Biochemist: The target is acyl carrier protein, and the binder is a nanobody, each numbered sequentially along its chain.
Target: MPETIEERVLKVIAKTQRIPVETVTPQSSFEELGIDSMDSINILFDLESEFEVEIDDEQARHIRYVHEMIAGVTKLLEAKEKASQES
Starting nanobody: QVQLQESGGGLVQAGGSLRLSCAASGRTLSDYFMGWFRKAPGKEREFVAAIGKLGSRTYYADSVKGRFAFSRDNAKNTVYLQMNSLKPEDTAVYYCVASKGAGFHYPDADGYDYWGQGTQVTVSS

Here is the predicted structure of the unmutated complex.
């Protein structure tokens, strides 16, 4: 079975923060994971590379929980897939 | 593995513009996060700019924000740094840098595995 979007996002965050993946859950807050503003910027770079999507800075600025980032990436991937089917 | 070659440096008057290029060989740049650092005499290496693998996400040091623009052309396997409104304080050797790894730390020189030889930029008053 291919990895879920959730699993891939958790792995990206864990790898970027250099922490064990099992410590990152959808319910984790960025604050509790020690993710500061610079870490967030690096995570956005890595997520865009992993999923080949463009993440809008205004939308990302308000994310405080991992599940919000998972939902955002999921929505971007659904939009990307819909666009490729229509072209 | 990847080899980076900078070009486009030179002497320019304050207020002028230069465009730096960095061409890669050995590997395609699309697999790499790219950056620019600079080294002025008597100073530590300083982060200038970073660009993501897709080219859409950029980040700049405060000292150059609004004046420098980083772009990539994956078809030409080249990245560019457009430098406008140049100041004498921008005088330095500019290095093109690359990283494959997740979690590159763009303000941290240690986050980049590959470095070019550098190109001299001199801004006269």
């Amino acid at each position: 079975m291919p990895e879920t979007i959730e699993e891939r996002v958790l792995k990206v965050i864990a790898k970027t923060q250099r922490i064990p993946v099992e410590t990152v859950t959808p319910q984790s807050s960025f604050e509790e994971l020690g993710i500061d503003s610079m870490d967030s910027i690096n995570i956005l770079f890595d997520l865009e590379s992993e999923f080949e999507v463009e993440i809008d800075d205004e939308q990302a600025r308000h994310i405080r929980y991992v599940h919000e980032m998972i939902a955002g990436v999921t929505k971007l991937l659904e939009a990307k897939e819909k666009a490729s089917q229509e072209s | 593995q990847v080899q980076l070659q900078e070009s486009g440096g030179g002497l320019v008057q304050a207020g002028g513009s230069l465009r730096l290029s960095c061409a890669a060989s050995g590997r395609t740049l699309s697999d790499y996060f790219m950056g620019w650092f600079r080294k002025a005499p008597g100073k530590e290496r300083e982060f200038v700019a970073a660009i993501g693998k897709l080219g859409s996400r950029t980040y700049y040091a405060d000292s150059v924000k609004g004046r420098f623009a980083f772009s990539r052309d994956n078809a030409k396997n080249t990245v560019y740094l457009q430098m406008n409104s140049l100041k004498p304080e921008d005088t330095a050797v500019y290095y093109c840098v690359a990283s494959k790894g997740a979690g590159f730390h763009y303000p941290d020189a240690d986050g980049y595995d590959y470095w070019g030889q550098g190109t001299q930029v001199t801004v006269s008053s």
Every shift in binding discussed here is a computed prediction, as are the structures; none was measured. The first round makes two edits in CDR2, p.Arg57Ser and p.Tyr59His. How does the pair do against the starting design, our first baseline?

Structural biologist: Predicted affinity falls sharply, so the baseline stays. There, the binder's Arg57 packs on the target's Leu44, Phe45 and Glu48, forms salt bridges with Glu48 and Asp57, and hydrogen-bonds to the backbone of Ile55. The binder's Tyr59 packs on Ile41 and Phe45. With both edits, the model can't place the binder reliably. Neutral serine can't form those salt bridges, which probably contributes, but the two edits aren't separated.

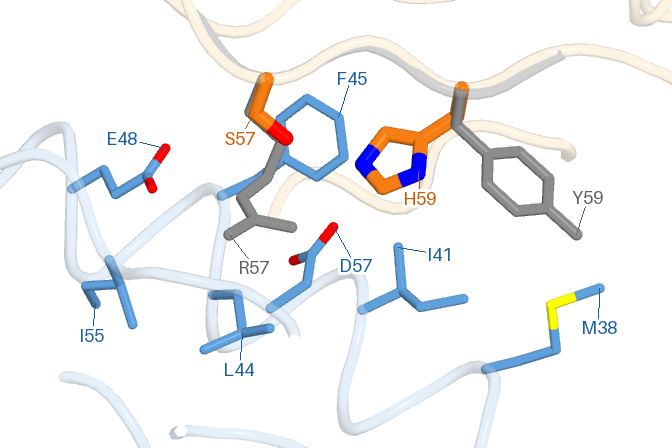
Close-up of p.Arg57Ser and p.Tyr59His, laid onto the earlier design's pose, with old side chains gray, new ones orange, and target residues including Phe45, Glu48 and Asp57 blue. In every panel, a dashed line is a polar contact in that particular model; the description keeps to bonds found in a majority of the models.

Biochemist: Next comes a single edit in CDR1, p.Phe33Met. What does trading an aromatic ring for a flexible thioether do?

Structural biologist: It is predicted to be helpful, and Met33 joins the baseline. Phe33 packs on the target's Phe45 and Ser49, and so does Met33. Both side chains are hydrophobic, which fits the unchanged contacts, but the contact list doesn't explain the gain.

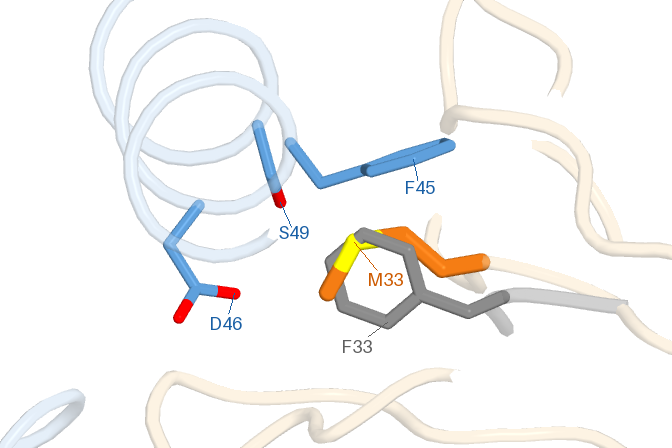
Close-up of p.Phe33Met, with the target's Phe45, Asp46 and Ser49.

Biochemist: With Met33 in place, the next round tries p.Ala50Val in CDR2. Does a slightly larger side chain matter there?

Structural biologist: Yes, the variant is a better predicted binder and becomes the baseline. Ala50 makes only marginal contact with the target's Phe45, whereas Val50 packs on it. The extra hydrophobic bulk probably helps. Elsewhere, the binder's His105 gains a contact with the target's Asn42.

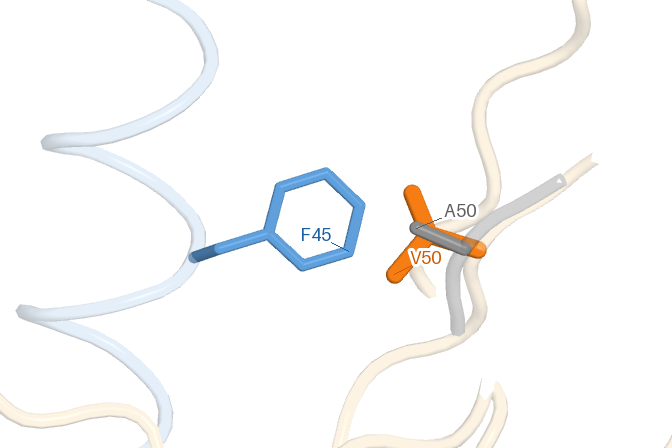
Close-up of p.Ala50Val beside the target's Phe45.

Biochemist: Positions 57 and 59 change together again, this time as p.Arg57Trp and p.Tyr59Val. Can large and small hydrophobic side chains do the job?

Structural biologist: Not by this prediction: affinity falls sharply, and the baseline is kept. The model again loses a dependable binding pose. Tryptophan is big but uncharged, so it can't replace arginine's salt bridges to the target's Glu48 and Asp57. Valine also removes the aromatic ring that meets Ile41 and Phe45. The share owed to each edit remains unknown.

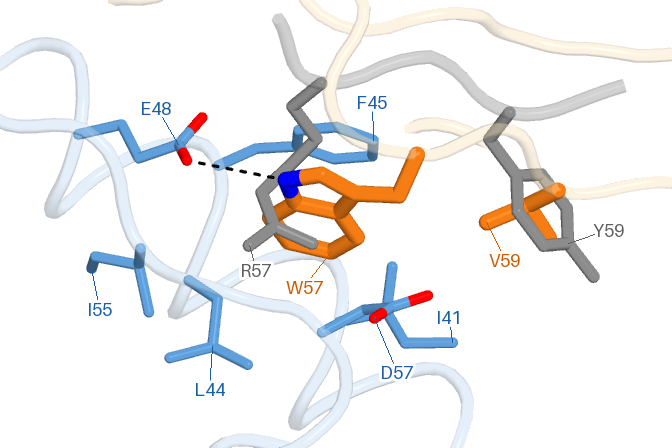
Close-up of p.Arg57Trp and p.Tyr59Val, with target residues including Ile41, Phe45, Glu48 and Asp57.

Biochemist: This round spans two loops, with p.Gly52Asp in CDR2 and p.Phe104Ile in CDR3. What happens?

Structural biologist: The double variant is a much poorer predicted binder, so neither edit is carried forward. In the baseline, Gly52 hardly meets the target's Phe45, while Phe104 packs on Phe45 and its backbone hydrogen-bonds to Asp46. No reliable pose remains afterwards. Isoleucine is hydrophobic but not aromatic, which may matter against Phe45, though aspartate at 52 could equally be to blame.

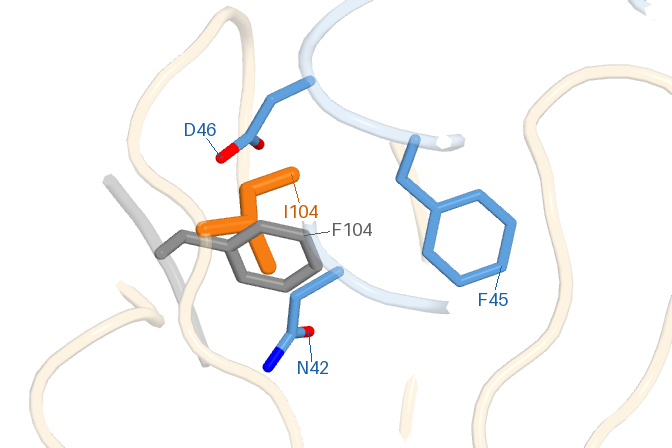
Close-up of p.Phe104Ile, with the target's Asn42, Phe45 and Asp46.

Biochemist: Back in CDR2, the edits are p.Val50Arg and p.Arg57Leu. One adds a positive charge as the other removes one. Does that balance out?

Structural biologist: No, the pair is predicted to be severely harmful, and the baseline stands. Val50 packs on the target's Phe45, and Arg57 holds its salt bridges to Glu48 and Asp57. The variant has no dependable pose, so we can't see what Arg50 would touch. Leucine can't form salt bridges, a likely part of the loss, but the edits were made together.

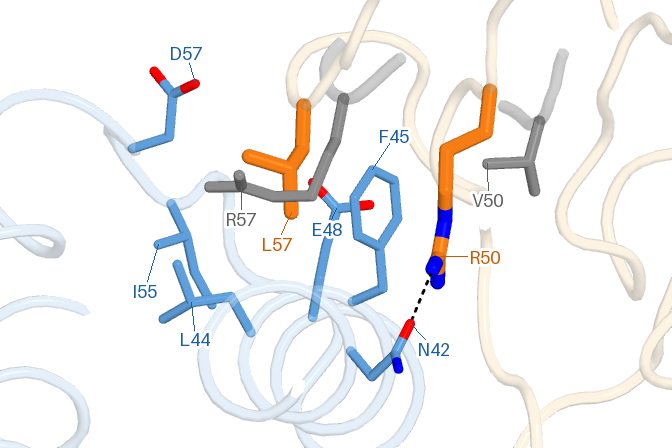
Close-up of p.Arg57Leu and p.Val50Arg, with target residues including Phe45, Glu48 and Asp57.

Biochemist: Two neighbours in CDR3 change next, p.Tyr106Met and p.Pro107Tyr. Does that loop tolerate the swap?

Structural biologist: It does better than that: predicted affinity rises, and both edits enter the baseline. Tyr106 packs on the target's Met38 and Ile41, with a backbone hydrogen bond to Asn42. Met106 keeps all of this and adds Phe45, perhaps because its hydrophobic side chain suits that surface. Residue 107 packs on Met38 before and after. The binder's Tyr59 also gains Met38, and Ala102 gains a backbone hydrogen bond to Asp46, while His105 loses Asn42. Credit stays with the pair.

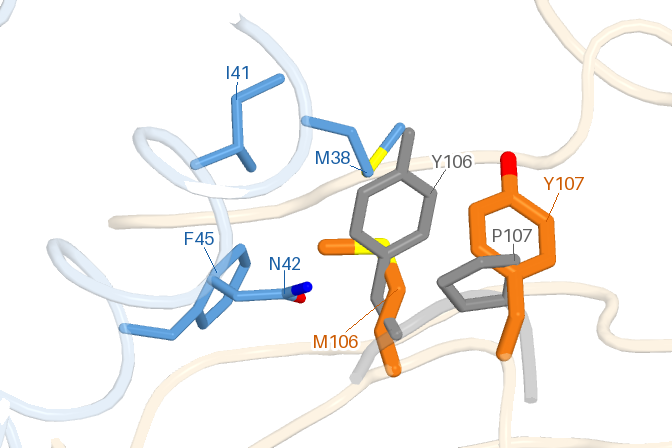
Close-up of p.Tyr106Met and p.Pro107Tyr, with the target's Met38, Ile41, Asn42 and Phe45.

Biochemist: Now CDR3 receives two basic residues, p.Ala102Lys and p.His105Arg. Is more positive charge useful here?

Structural biologist: Not in this combination, which sends predicted affinity down sharply; the baseline is unchanged. His105 packs on the target's Thr16 and Arg18 and hydrogen-bonds to Arg18 and the backbone of Thr16. Arg105 keeps the Thr16 bond and gains a salt bridge with Asp39, but sits near Arg18, where like charges probably repel. Lys102 only grazes Lys15, and the binder's Asp108 loses its salt bridge with Arg18.

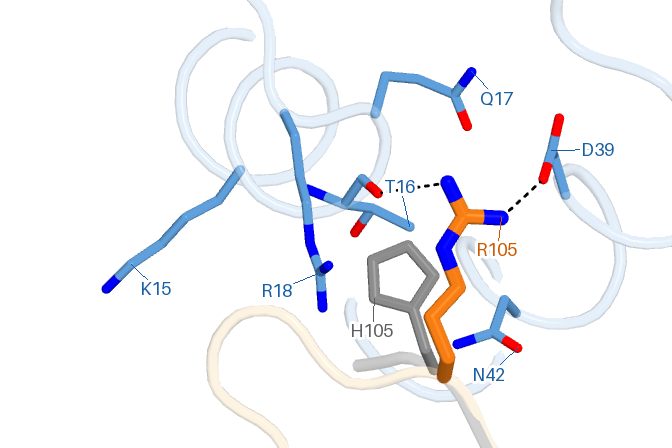
Close-up of p.His105Arg, with target residues including Thr16, Arg18 and Asp39.

Biochemist: The following round makes p.His105Arg alone. Does it behave differently without Lys102?

Structural biologist: It is still predicted to be harmful, though the drop is smaller, and His105 stays. Arg105 again bonds to the backbone of the target's Thr16 and lies against Arg18, and the Asp108 salt bridge to Arg18 is lost again. Repulsion between the two arginines remains the likely reason. This round shows that the arginine is costly on its own.

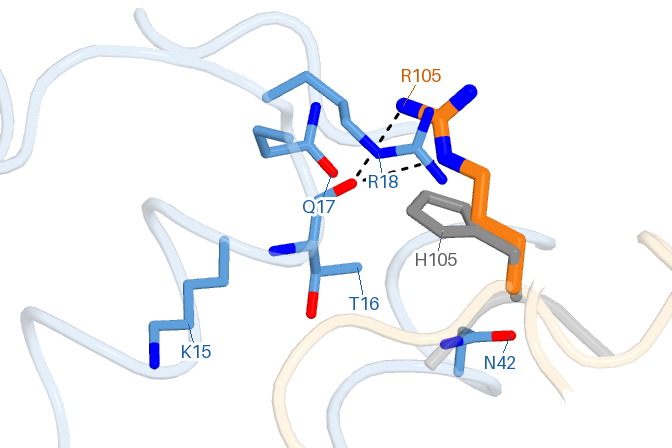
Close-up of p.His105Arg, with target residues including Lys15, Thr16, Arg18 and Asn42.

Biochemist: Next, CDR2 loses a side chain and CDR3 gains one, through p.Tyr59Gly and p.Gly101Lys. What is the result?

Structural biologist: A much poorer predicted binder, so the baseline holds. Tyr59 packs on the target's Met38, Ile41 and Phe45; Gly59, with no side chain to offer, only grazes Phe45. Residue 101 stays at the margin of Asp46 in both versions. The binder's Lys53 and Leu54 also lose Glu52, and Ala102 loses its backbone bond to Asp46. The missing aromatic ring is the likelier cause, but it isn't isolated.

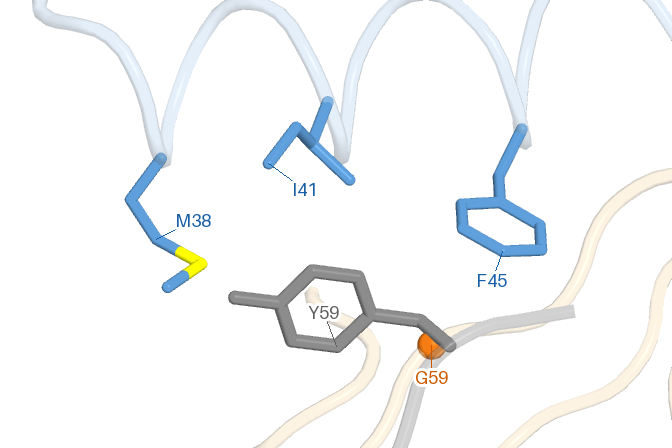
Close-up of p.Tyr59Gly, with the target's Met38, Ile41 and Phe45.

Biochemist: CDR3 again, with p.Ala102Arg and p.Tyr107Pro. Does arginine at 102 find a partner?

Structural biologist: It finds two, yet predicted affinity falls and the baseline remains. Arg102 forms salt bridges with the target's Glu3 and Glu50 and keeps the backbone bond to Asp46, but it also lies near Arg8, a probable source of repulsion. Pro107 loses Tyr107's contact with Met38. We can't tell which edit costs more.

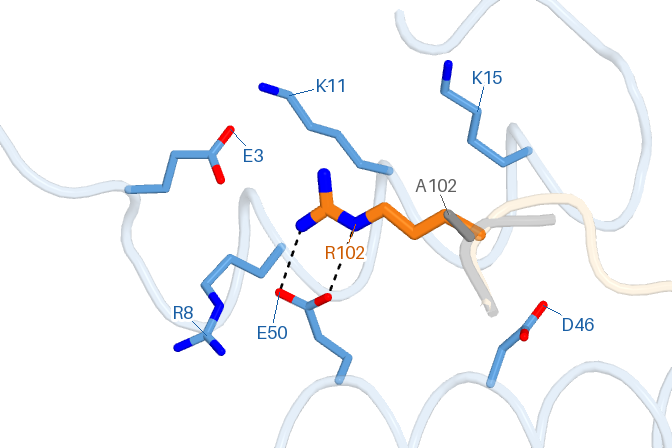
Close-up of p.Ala102Arg, with target residues including Glu3, Arg8, Asp46 and Glu50.

Biochemist: This round reverses an earlier edit with p.Val50Ala and adds p.Phe104Asp in CDR3. How does it fare?

Structural biologist: Predicted affinity falls sharply, and neither edit is kept. Ala50 still packs on the target's Phe45. Phe104 packs on Phe45 and Asp46, but Asp104 does neither, and its backbone bond moves from Asp46 to Asn42. A charged side chain is a poor substitute for an aromatic one against Phe45, which probably accounts for some of the loss.

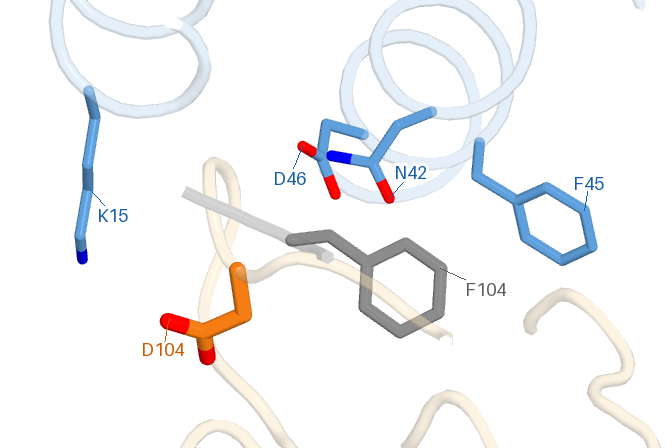
Close-up of p.Phe104Asp, with the target's Lys15, Asn42, Phe45 and Asp46.

Biochemist: A subtle one in CDR2: p.Leu54Ile. Can the shape of a side chain matter when its size and polarity barely change?

Structural biologist: The prediction says so: the variant is a poorer predicted binder, and Leu54 stays. Leu54 packs on the target's Glu52 and Val53, while Ile54 packs on Glu52 and Glu54. Losing a hydrophobic neighbour may hurt, but so small a shift doesn't fully explain the result.

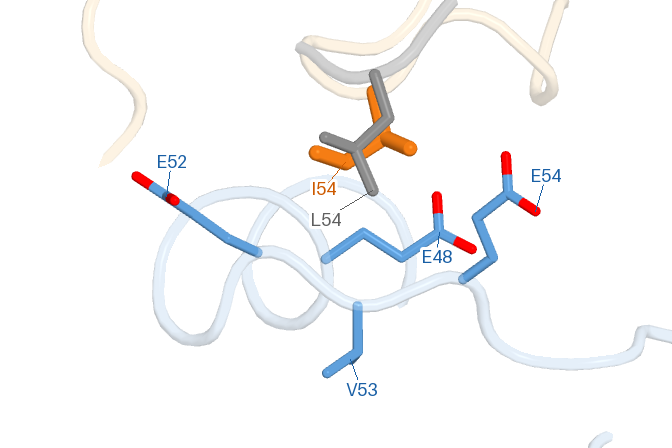
Close-up of p.Leu54Ile, with the target's Glu48, Glu52, Val53 and Glu54.

Biochemist: Then p.Lys53Arg in CDR2 comes with p.Tyr107Ser in CDR3. Any effect?

Structural biologist: Essentially none. The pair is predicted to be harmless, and the baseline isn't replaced. Arg53 reproduces Lys53's contacts: packing on the target's Ser49 and Glu52, a hydrogen bond to the backbone of Ser49, and a salt bridge with Glu52. The shared positive charge fits that. Ser107 loses Met38 at no visible net cost.

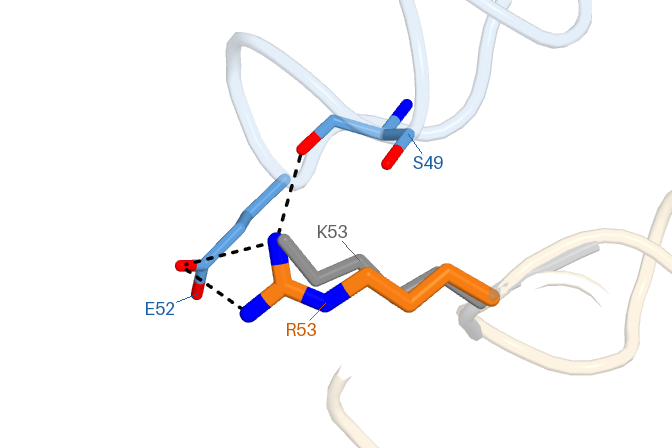
Close-up of p.Lys53Arg, with the target's Ser49 and Glu52.

Biochemist: Position 105 returns with the opposite charge, p.His105Glu. Shouldn't an acid suit the target's Arg18?

Structural biologist: On charge alone it might, but predicted affinity falls sharply and His105 is retained. Glu105 only skims Arg18 and Asn42, and every contact His105 makes with Thr16 is gone. The binder's Lys53 and Leu54 also lose Glu52, and Phe104's backbone bond shifts from Asp46 to Asn42. The likely problem is that glutamate doesn't replace histidine's contacts.

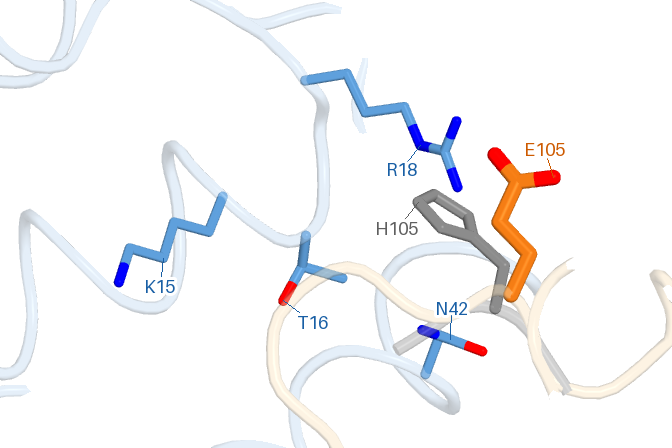
Close-up of p.His105Glu, with the target's Lys15, Thr16, Arg18 and Asn42.

Biochemist: Now p.Leu54Ile reappears, paired with p.Gly101Tyr in CDR3. What does the combination do?

Structural biologist: It is predicted to be strongly harmful, more so than Ile54 alone, and the baseline holds. Ile54 keeps the target's Glu52 but loses Val53. Tyr101 makes no lasting contact, so its bulk appears to bring no benefit. The binder's Lys53 loses Glu52, and His105 loses its packing on Thr16.

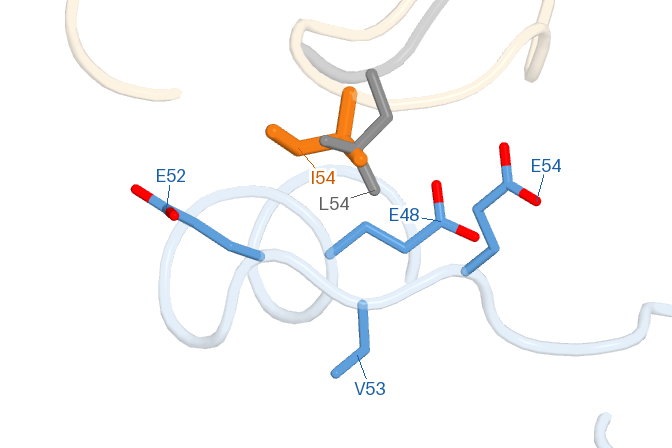
Close-up of p.Leu54Ile, with the target's Glu48, Glu52, Val53 and Glu54.

Biochemist: Lysine returns at 102, this time with His105 intact: p.Ala102Lys plus p.Gly111Ser, both in CDR3. Does that change the picture?

Structural biologist: It does. The variant is a better predicted binder, and both edits enter the baseline. Lys102 keeps the backbone bond to the target's Asp46 and adds a salt bridge with Glu50, an attraction of opposite charges that probably helps. Residue 111 has no steady target contact before or after, so its contribution, if any, is unclear.

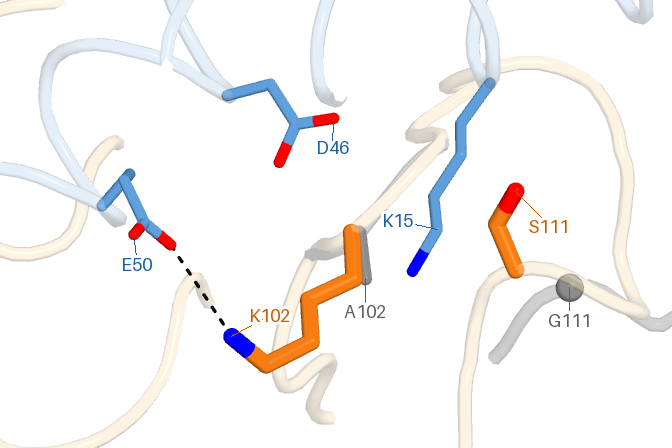
Close-up of p.Ala102Lys and p.Gly111Ser, with the target's Lys15, Asp46 and Glu50.

Biochemist: Next, CDR2 takes p.Ile51Phe and p.Leu54Arg. With acids nearby on the target, does arginine at 54 pay off?

Structural biologist: No, predicted affinity falls sharply and the baseline is kept. Leu54 packs on the target's Glu52, Val53 and Glu54. Arg54 loses Glu54, forms no salt bridge, and sits near Lys80, where like charges probably repel. Phe51 only brushes Phe45, as Ile51 does. The binder's Met33 also loses Ser49, and Phe104 loses its packing on Asp46. The edits can't be judged separately.

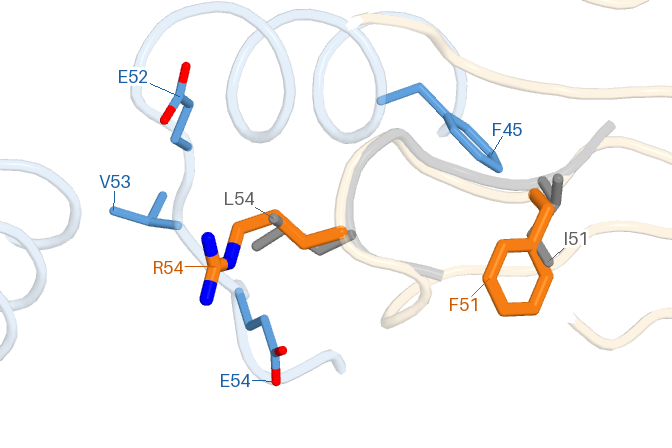
Close-up of p.Leu54Arg and p.Ile51Phe, with the target's Phe45, Glu52, Val53 and Glu54.

Biochemist: So which design stands at the end, and what separates it from the start?

Structural biologist: The baseline from the Lys102 and Ser111 round. It carries Met33, Val50, Lys102, Met106, Tyr107 and Ser111, and is predicted to bind far better than the starting design.
Final nanobody: QVQLQESGGGLVQAGGSLRLSCAASGRTLSDYMMGWFRKAPGKEREFVAVIGKLGSRTYYADSVKGRFAFSRDNAKNTVYLQMNSLKPEDTAVYYCVASKGKGFHMYDADSYDYWGQGTQVTVSS

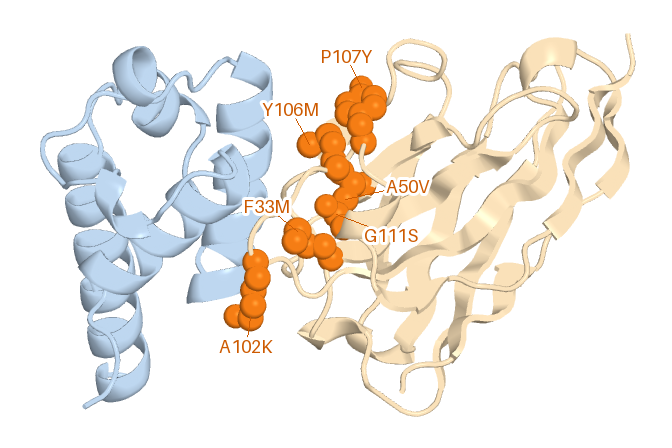
The whole final complex, with the target pale blue, the binder pale orange, and side chains that differ from the start shown as orange spheres.

Biochemist: What, then, does this target want from a binder?

Structural biologist: The predictions favor a hydrophobic centre around the target's Phe45, ringed by well-placed charges. On the binder, Met33 and Val50 serve that centre, each supported by a single-edit round. Aromatic residues look best at 59 and 104, and Met106 works alongside Tyr107, though those positions changed only in combinations. Position 107 itself seems tolerant.

Arginine at 57 faces Glu48 and Asp57; every variant without it fails badly, though always with a second edit. Position 53 wants a positive charge for Glu52, and lysine or arginine appears to serve. Lysine at 102 can reach Glu50, but it gained only with His105 present and Ser111 added, while arginine there came with a loss.

Keep histidine at 105, since both arginine and glutamate fail there alone, and leucine at 54, where even isoleucine costs affinity. Avoid placing positive charge beside the target's Arg18, and be wary of adding side chains at 101: both attempts did badly, though never in isolation. All of this is what the predictions favor, and whether any of these designs really binds is unknown.